The target was the E1B protein, small T-antigen, of bovine adenovirus 2.

Target sequence: MDLSLQLCEQLSSLPQLRRVIYYATNRASWWSRTFFGGRLANLVYTIKVEEAESLQELFNEDEGFWQMFGSGRTLGYESKIVPWLDFSTPGRATASLSLLAYIVDCLDKQSELSSDFILDAVCGPVCYKLKMLLSLQKLQGHLSGSSVGSTCHSREETD

Starting minibinder sequence: SIDELILKMHAQEVGMEGASADEVEASLRKTARRYLRAPMKKHEKAAKKAGLTANQFLASNVPLD

This is the structural model for those sequences.
Amino acid sequence: MDLSLQLCEQLSSLPQLRRVIYYATNRASWWSRTFFGGRLANLVYTIKVEEAESLQELFNEDEGFWQMFGSGRTLGYESKIVPWLDFSTPGRATASLSLLAYIVDCLDKQSELSSDFILDAVCGPVCYKLKMLLSLQKLQGHLSGSSVGSTCHSREETD
Amino acid sequence: SIDELILKMHAQEVGMEGASADEVEASLRKTARRYLRAPMKKHEKAAKKAGLTANQFLASNVPLD
């Protein structure tokens, strides 16, 4: 299996993505991050901190985006941010994870929402995107051997 | 693990298969930081050209120059 596909497969697991993001956010204590976060989460946290000015400037003037998200309206995030995330290379994936961790920190500052809710709301759409991309990869592999036009009986209700 | 996987991917991408995990991670860090900085500076320039904030420009998916 292509390493790129393996990375996408692992990040498409909500528990896995949530774990990486949680330990990369300010919600995790430095000692829990150091001892339980793992190499990637610690790297993502470090990059988030080092690029804080770049990340802050990106969102500094869009207060309505954060309020809309906090009121349960995630369409702006799903339509405008998620499509820009790129997991095709390790550098782009790490940068995308740093952006996600930053978004979680912003929501934590601007709402009384629980950590579990915020992590699910931020990570869920990313996992969905990755699972759809992986499904397309499987479909393309099948095009040489079968008709795909009758696949409406195929249901993708659960992860 | 995903930790080992992402370092292996990066090492293969940049030709560091023989380097230590710490060396590969340092290289990955630089690459990820460059990606964050470059797109944001490029989007900032395009946003000012279009009369938008960087956030509005990035969120709208308007093509860069």
């Amino acid at each position: 299996m292509d390493l790129s596909l393996q990375l996408c497969e692992q990040l498409s697991s909500l528990p896995q993505l949530r774990r990486v993001i949680y330990y990369a956010t300010n919600r995790a204590s430095w000692w829990s991050r150091t001892f339980f976060g793992g190499r990637l989460a610690n790297l993502v946290y470090t990059i988030k901190v080092e690029e804080a000015e770049s990340l802050q400037e990106l969102f500094n003037e869009d207060e309505g985006f954060w309020q809309m998200f906090g009121s349960g309206r995630t369409l702006g995030y799903e339509s405008k941010i998620v499509p820009w995330l790129d997991f095709s290379t390790p550098g782009r994936a790490t940068a995308s994870l740093s952006l996600l961790a930053y978004i979680v920190d912003c929501l934590d500052k601007q709402s009384e929402l629980s950590s579990d809710f915020i992590l699910d709301a931020v990570c869920g759409p990313v996992c969905y995107k990755l699972k759809m991309l992986l499904s397309l990869q499987k479909l393309q592999g099948h095009l040489s051997g079968s008709s795909v036009g009758s696949t409406c009986h195929s249901r993708e209700e659960t992860d | 693990s995903i930790d080992e996987l992402i370092l292996k991917m990066h090492a293969q991408e940049v030709g560091m298969e023989g380097a230590s995990a710490d060396e590969v991670e340092a290289s990955l860090r630089k690459t990820a930081r460059r990606y964050l900085r470059a797109p944001m500076k490029k989007h900032e320039k395009a946003a000012k050209k279009a009369g938008l904030t960087a956030n509005q420009f990035l969120a709208s998916n308007v093509p860069l120059d």

None of these binders was made or tested, and all structures and binding effects were computed rather than measured.

## Round 1: Leu5 and Leu28

With phenylalanine in place of Leu5 and lysine in place of Leu28, the binder's predicted association with the target deteriorated sharply, and the starting design remained the incumbent. Leu5, in the binder's first helix, had rested against target Leu3, Gln6 and Leu7, and Leu28, in the second, against target Leu43 and Pro90. The new complex could not be modeled reliably. A crowded ring or a charge in a nonpolar patch could have been responsible, but neither swap was tried alone.

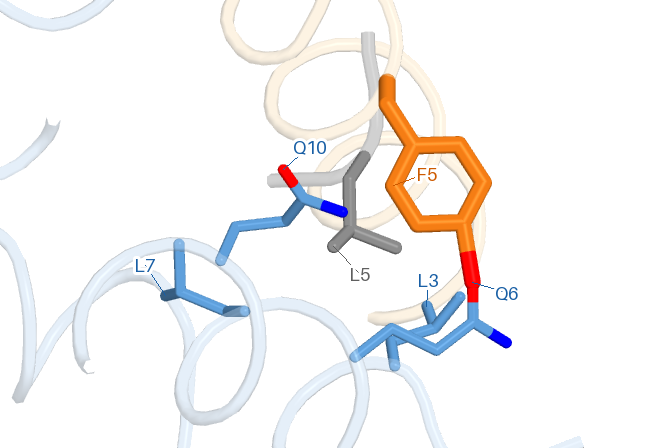
Phenylalanine in place of Leu5 near target Leu3, Gln6, Leu7 and Gln10, with the old side chain gray, the new one orange and target residues blue. Only one of the repeated predictions is pictured each time, with dashes for its possible hydrogen bonds; the description keeps to bonds found in a majority of the models.

## Round 2: Ser1 and Leu36

The modeled complex suggested that valine in place of Ser1 and phenylalanine in place of Leu36 loosened binding, and both were dropped. Either residue at position 1 only grazed target Gln10. Leu36 had met target Glu51 and Ala95, and the ring also reached Ile47, Leu55 and Ser98. However, the binder shifted, losing the backbone hydrogen bond from its Ile2 to Gln10 and some contact with target Arg39. The ring may have been too bulky, although its effect was not isolated.

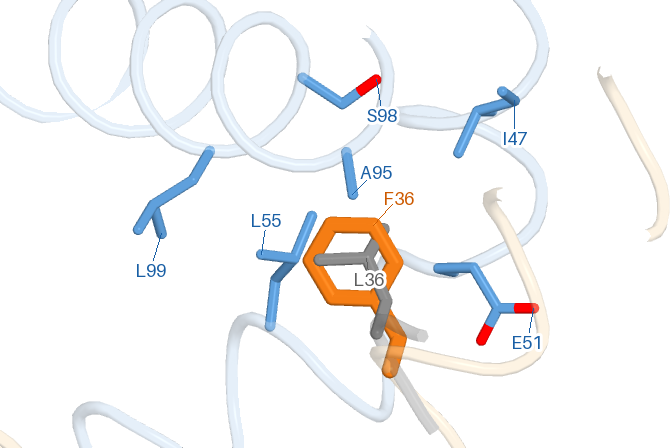
Phenylalanine in place of Leu36, with target Ile47, Glu51, Leu55, Ala95, Ser98 and Leu99.

## Round 3: Thr53

Phenylalanine in place of Thr53 left predicted binding essentially as it was and was not kept. The threonine, in a binder loop, had no consistent contact with the target, and the ring only brushed target Lys80, probably burying too little surface to matter.

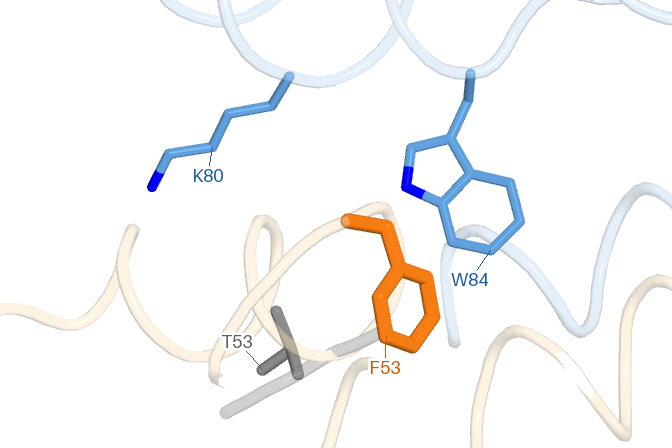
Phenylalanine in place of Thr53 near target Lys80 and Trp84, with the old binder overlaid on the new pose.

## Round 4: Glu13

With methionine in place of Glu13, the design was predicted to rank alongside the incumbent, which stayed. Methionine settled from the first helix onto target Thr89 and Pro90, which glutamate had only skimmed. A nonpolar chain suited proline chemically, but the closer contact brought no evident gain.

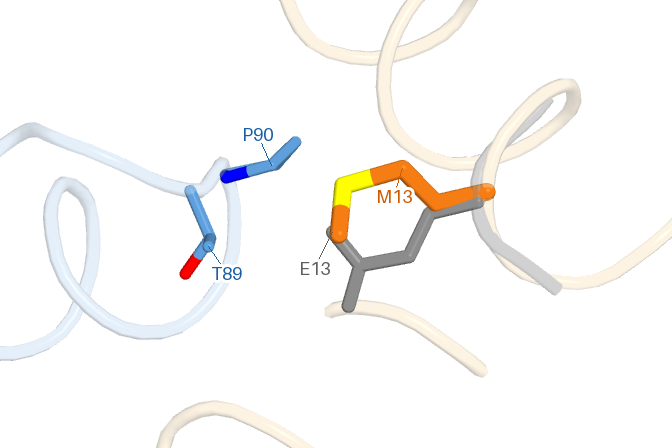
Methionine in place of Glu13, with target Thr89 and Pro90.

## Round 5: His43

Serine in place of His43 kept predicted binding flat and was set aside. The histidine, in the binder's second helix, had leaned on target Trp84, whereas the short serine made no lasting contact. Histidine therefore seemed to contribute little here.

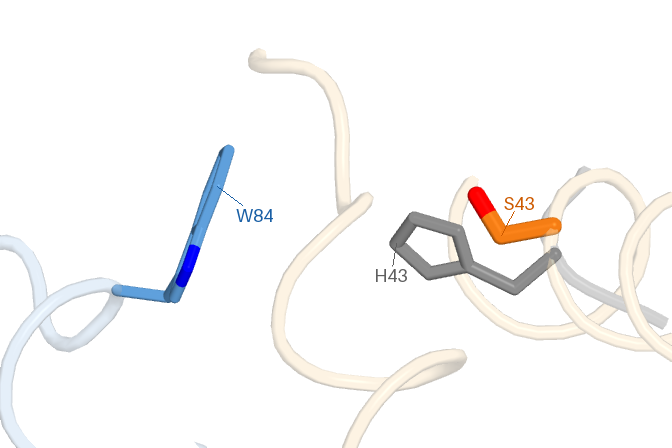
Serine in place of His43, with target Trp84.

## Round 6: Met9

Per the model, alanine in place of Met9 probably did not alter affinity, and methionine was retained. It had spanned target Leu3, Ser4, Leu7 and Pro90, of which alanine reached only Leu3. Binder Ile2 lost its hydrogen bond to target Gln10, but new contacts from binder Ile2, Gln12 and Glu13 may have compensated.

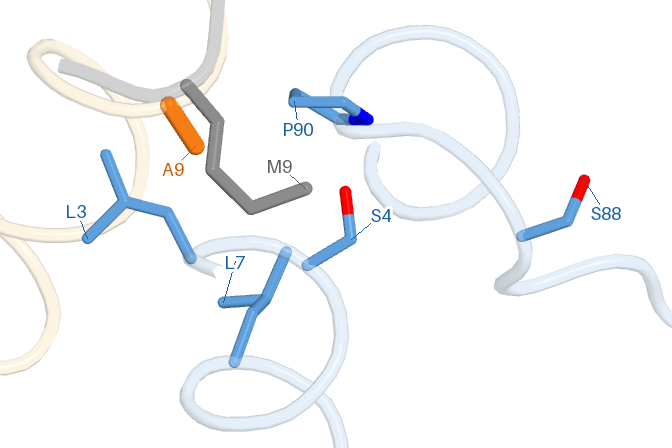
Alanine in place of Met9, with target Leu3, Ser4, Leu7, Ser88 and Pro90.

## Round 7: Pro39

With leucine in place of Pro39, the modeled association improved, and this design became the incumbent. The proline had made no stable contact, whereas leucine lay against target Trp84 and Leu99. Nearby, binder Lys42, His43 and Glu44 gained contact with target Trp84, Phe59 and Leu58, respectively, while binder Ala32 and Arg33 gave up some contact. Leucine plausibly helped both by covering nonpolar surface and by restoring to the second helix a backbone hydrogen bond donor, which proline lacks.

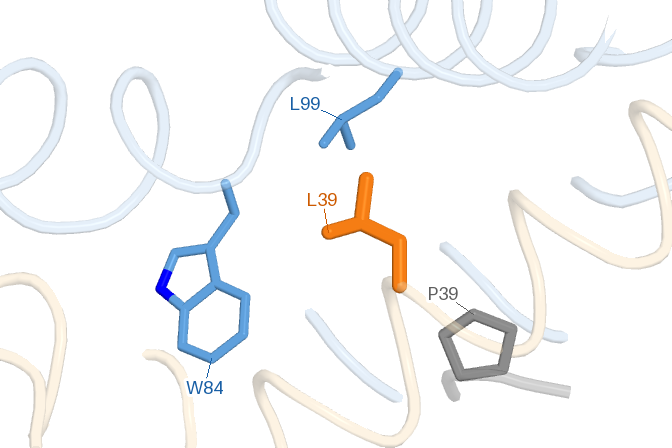
Leucine in place of Pro39, with target Trp84 and Leu99.

## Round 8: Lys42

The modeled complex suggested that arginine in place of Lys42 did not change binding, so the incumbent stood. Both side chains lay against target Trp84. Each is long and positively charged, and apparently either could serve beside the aromatic ring.

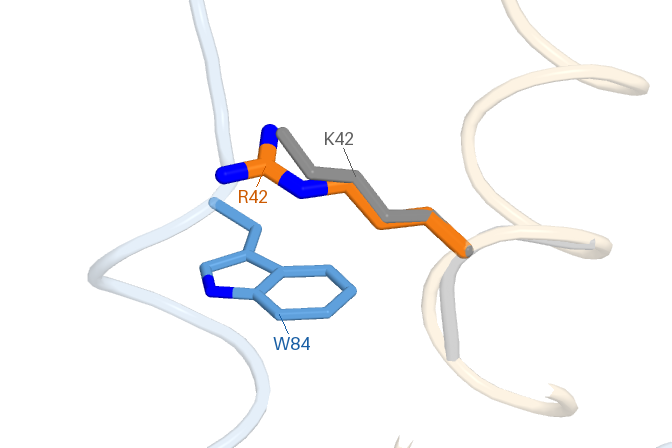
Arginine in place of Lys42, with target Trp84.

## Round 9: Tyr35

Aspartate in place of Tyr35 had essentially no effect on predicted binding and was not adopted. Like tyrosine, it reached from the second helix to target Gly91 and Arg92, and it added a hydrogen bond to the Arg92 backbone. That bond may have offset the loss of aromatic surface.

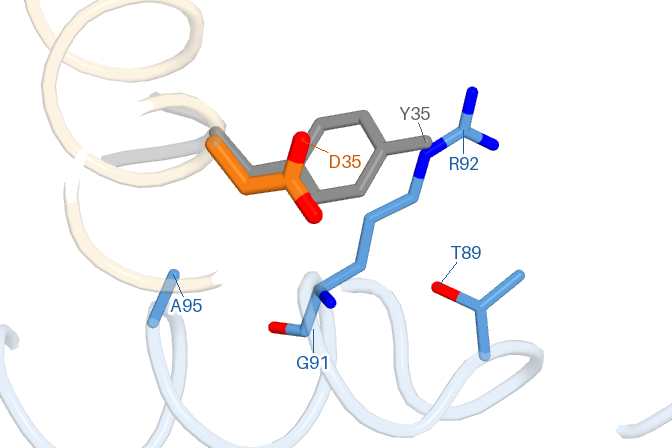
Aspartate in place of Tyr35, with target Thr89, Gly91, Arg92 and Ala95.

## Round 10: Ile6 and Leu64

With phenylalanine in place of Ile6 and isoleucine in place of Leu64, the design was expected to bind about as well as the incumbent, which was kept. The ring extended the contact with target Leu40 and Pro90 to Leu7, Leu11, Ala93 and Thr94. Binder Ile2, however, lost target Leu7 and its hydrogen bond to Gln10, possibly canceling any benefit. Both residues at loop position 64 touched target Lys80, Pro83 and Trp84.

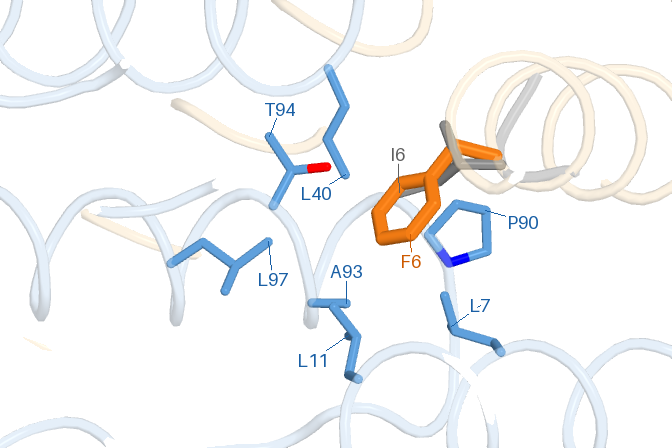
Phenylalanine in place of Ile6, with target Leu7, Leu11, Leu40, Pro90, Ala93 and Thr94.

## Round 11: Ala59

Methionine in place of Ala59 left computed binding level with the incumbent and was not carried forward from this round. From the binder's third helix, it filled out a marginal contact with nonpolar target Phe65 and Met68. Elsewhere, binder Leu7 and Glu25 lost close contact with target Arg39, perhaps balancing that gain.

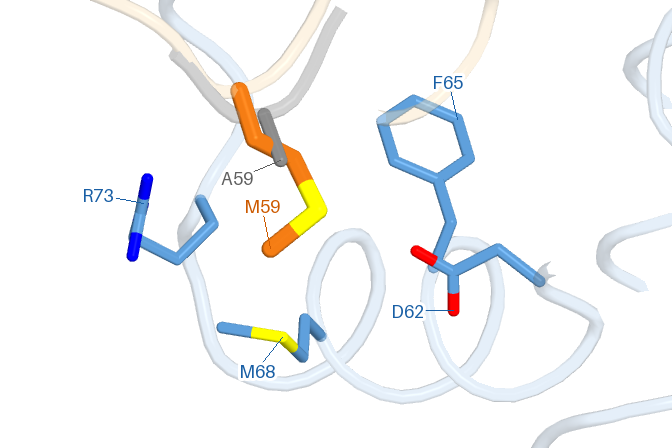
Methionine in place of Ala59, with target Asp62, Phe65, Met68 and Arg73.

## Round 12: Asp22

Per the model, glutamate in place of Asp22 probably left affinity unaltered, and aspartate stayed. The longer acid hardly reached target Arg39, with which aspartate had formed a salt bridge from the second helix. The bridge thus appeared dispensable, as solvent-exposed ion pairs often are.

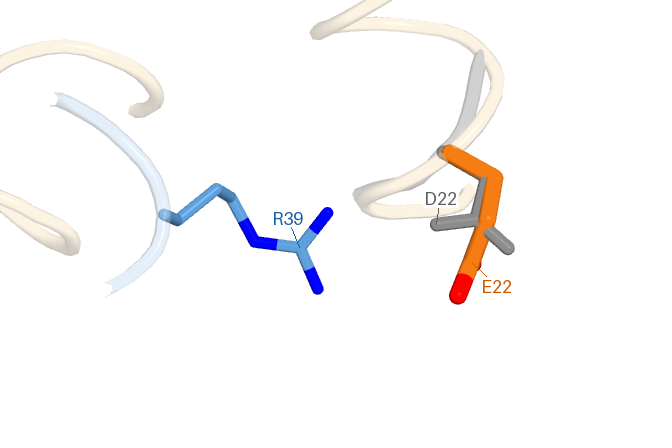
Glutamate in place of Asp22, with target Arg39.

## Round 13: Leu7 and Leu28

With isoleucine in place of Leu7 and phenylalanine in place of Leu28, the predicted association weakened, and neither swap was kept. Position 7 still touched target Arg39. Phe28 held target Leu43 but exchanged Pro90 for Thr94, and target Leu99 passed from binder Leu39 to binder Leu36. The rearrangement suggested that the ring disturbed the seating of the second helix, though the two swaps were not separated.

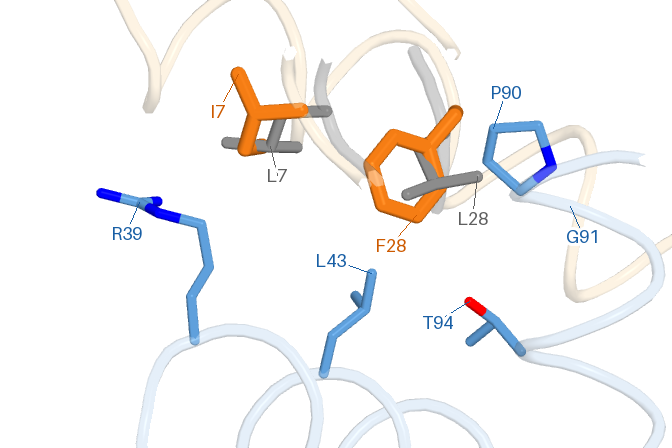
Phenylalanine in place of Leu28 and isoleucine in place of Leu7, with target Arg39, Leu43, Pro90, Gly91 and Thr94.

## Round 14: Arg37

The modeled complex suggested that glutamate in place of Arg37 made no real difference to binding, and the incumbent remained. The swap turned a salt bridge between the second helix and target Glu51 into a close pairing of like charges. Repulsion would ordinarily carry a cost, and the contacts did not explain its absence.

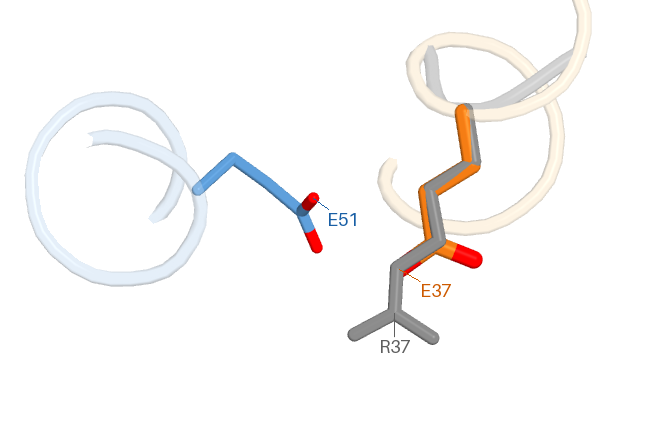
Glutamate in place of Arg37, with target Glu51.

## Round 15: Phe57

Tryptophan in place of Phe57 left expected binding much as it was and was passed over. In the third helix, it preserved the contact and backbone hydrogen bond with target Lys80, and its larger ring also reached Trp84. Binder His43 gained a hydrogen bond to the Lys80 backbone but lost target Phe59, apparently an even trade overall.

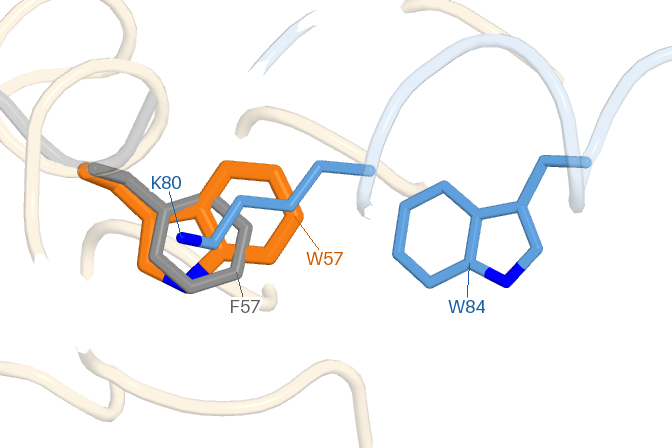
Tryptophan in place of Phe57, with target Lys80 and Trp84.

## Round 16: Arg37

With tyrosine in place of Arg37, the design's predicted rank matched that of the incumbent, which was retained. The salt bridge to target Glu51 disappeared, and tyrosine found no regular partner. Together with round 14, this implied that the bridge contributed little.

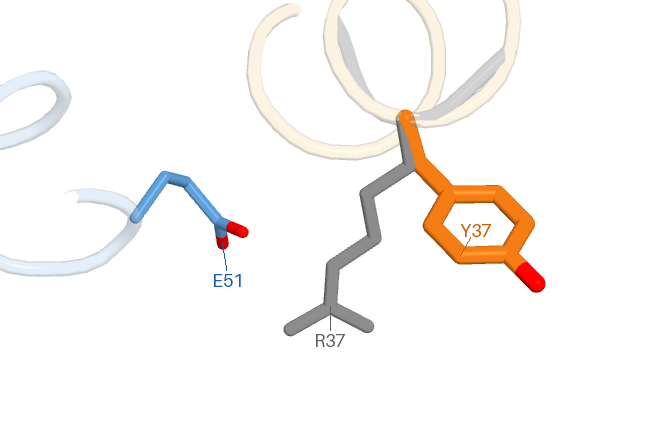
Tyrosine in place of Arg37, with target Glu51.

## Round 17: Leu7 and Lys42

Alanine in place of Leu7 and arginine in place of Lys42 held predicted binding flat, and both were discarded. Arg42 lay against target Trp84, as lysine had, while Ala7 no longer reached target Arg39. Because Arg42 alone had been neutral, the binder's Leu7 side chain seemed unnecessary.

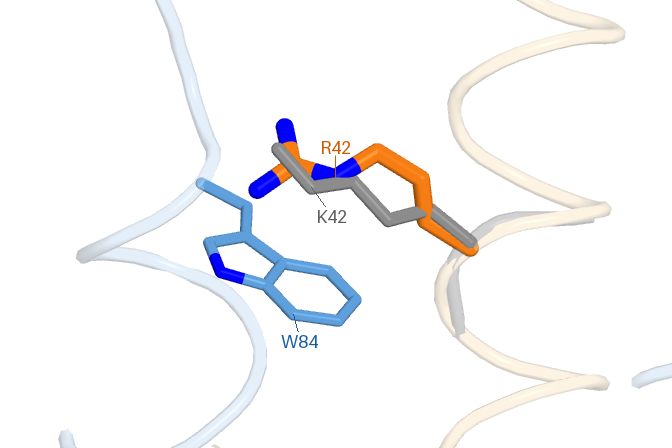
Arginine in place of Lys42, with target Trp84.

## Round 18: His43 and Ala59

Per the model, tyrosine in place of His43 and methionine in place of Ala59 probably raised affinity, and the pair was carried into a new incumbent. Histidine had touched target Phe59, whereas tyrosine also engaged Lys80, Ile81 and Trp84 and hydrogen-bonded to the Lys80 backbone. Met59 again covered target Phe65 and Met68. The gain came despite the loss of binder Leu39's contact with target Leu99 and binder Phe57's hydrogen bond to Lys80.

Since Met59 alone had been neutral in round 11, tyrosine was the likelier cause, by itself or in concert with methionine. Its large ring and polar hydroxyl appeared to suit a nonpolar site bordered by accessible backbone.

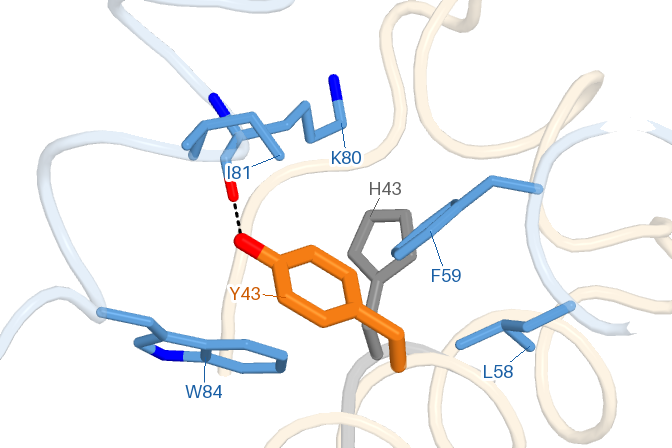
Tyrosine in place of His43, with target Leu58, Phe59, Lys80, Ile81 and Trp84.

## Round 19: Arg33 and Leu58

With leucine in place of Arg33 and isoleucine in place of Leu58, the predicted association held, and the incumbent stayed. Leu33 still lay against target Ile47 and Glu50 but could not form arginine's salt bridges to Glu50 and Glu51. A new bridge from binder Arg37 to Glu50 may have compensated. Ile58 kept leucine's contacts with target Phe59, Phe65, Lys80 and Ile81 and added Gly76.

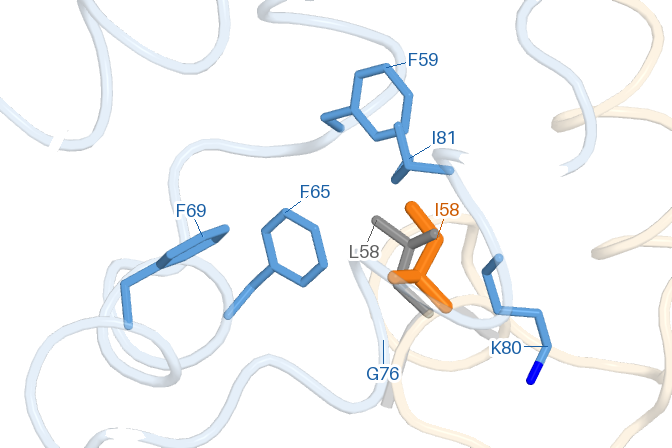
Isoleucine in place of Leu58, with target Phe59, Phe65, Phe69, Gly76, Lys80 and Ile81.

## The resulting design

The best design was that of round 18, carrying Leu39, Tyr43 and Met59. It was predicted to bind far better than the starting design, with a confidently modeled interface.

Final sequence: SIDELILKMHAQEVGMEGASADEVEASLRKTARRYLRALMKKYEKAAKKAGLTANQFLMSNVPLD

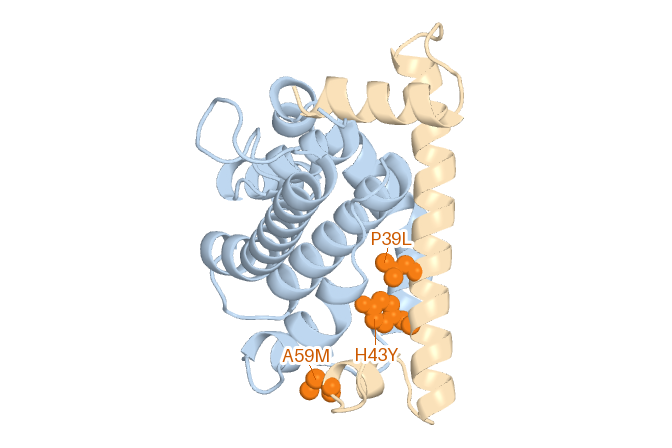
The final complex, with the target pale blue, the binder pale orange and side chains that differ from the start as orange spheres.

The predictions favored covering the target's nonpolar surface around Trp84, Phe59 and Ile81. On the binder, this meant a helix-compatible aliphatic residue such as leucine at position 39 and a tyrosine at 43 able to hydrogen-bond to the target's Lys80 backbone. Binder Leu58 and Met59 extended that coverage to target Phe65 and Met68, although methionine showed no benefit alone.

The other main nonpolar contacts came from binder Ile2, Leu5 and Ile6, against the patch around target Leu7 and Leu40, and from binder Leu28 and Leu36, against target Leu43, Pro90 and Ala95. The predictions favored keeping these aliphatic and moderate in size, though position 6 tolerated phenylalanine. Phenylalanine at 5, 28 or 36 and lysine at 28 each appeared in a design predicted to bind worse, always with a second swap, so the case for avoiding them was suggestive only. Salt bridges from binder positions 22, 33 and 37 seemed expendable, and extra contact at 13, 53 or 57 brought no predicted gain.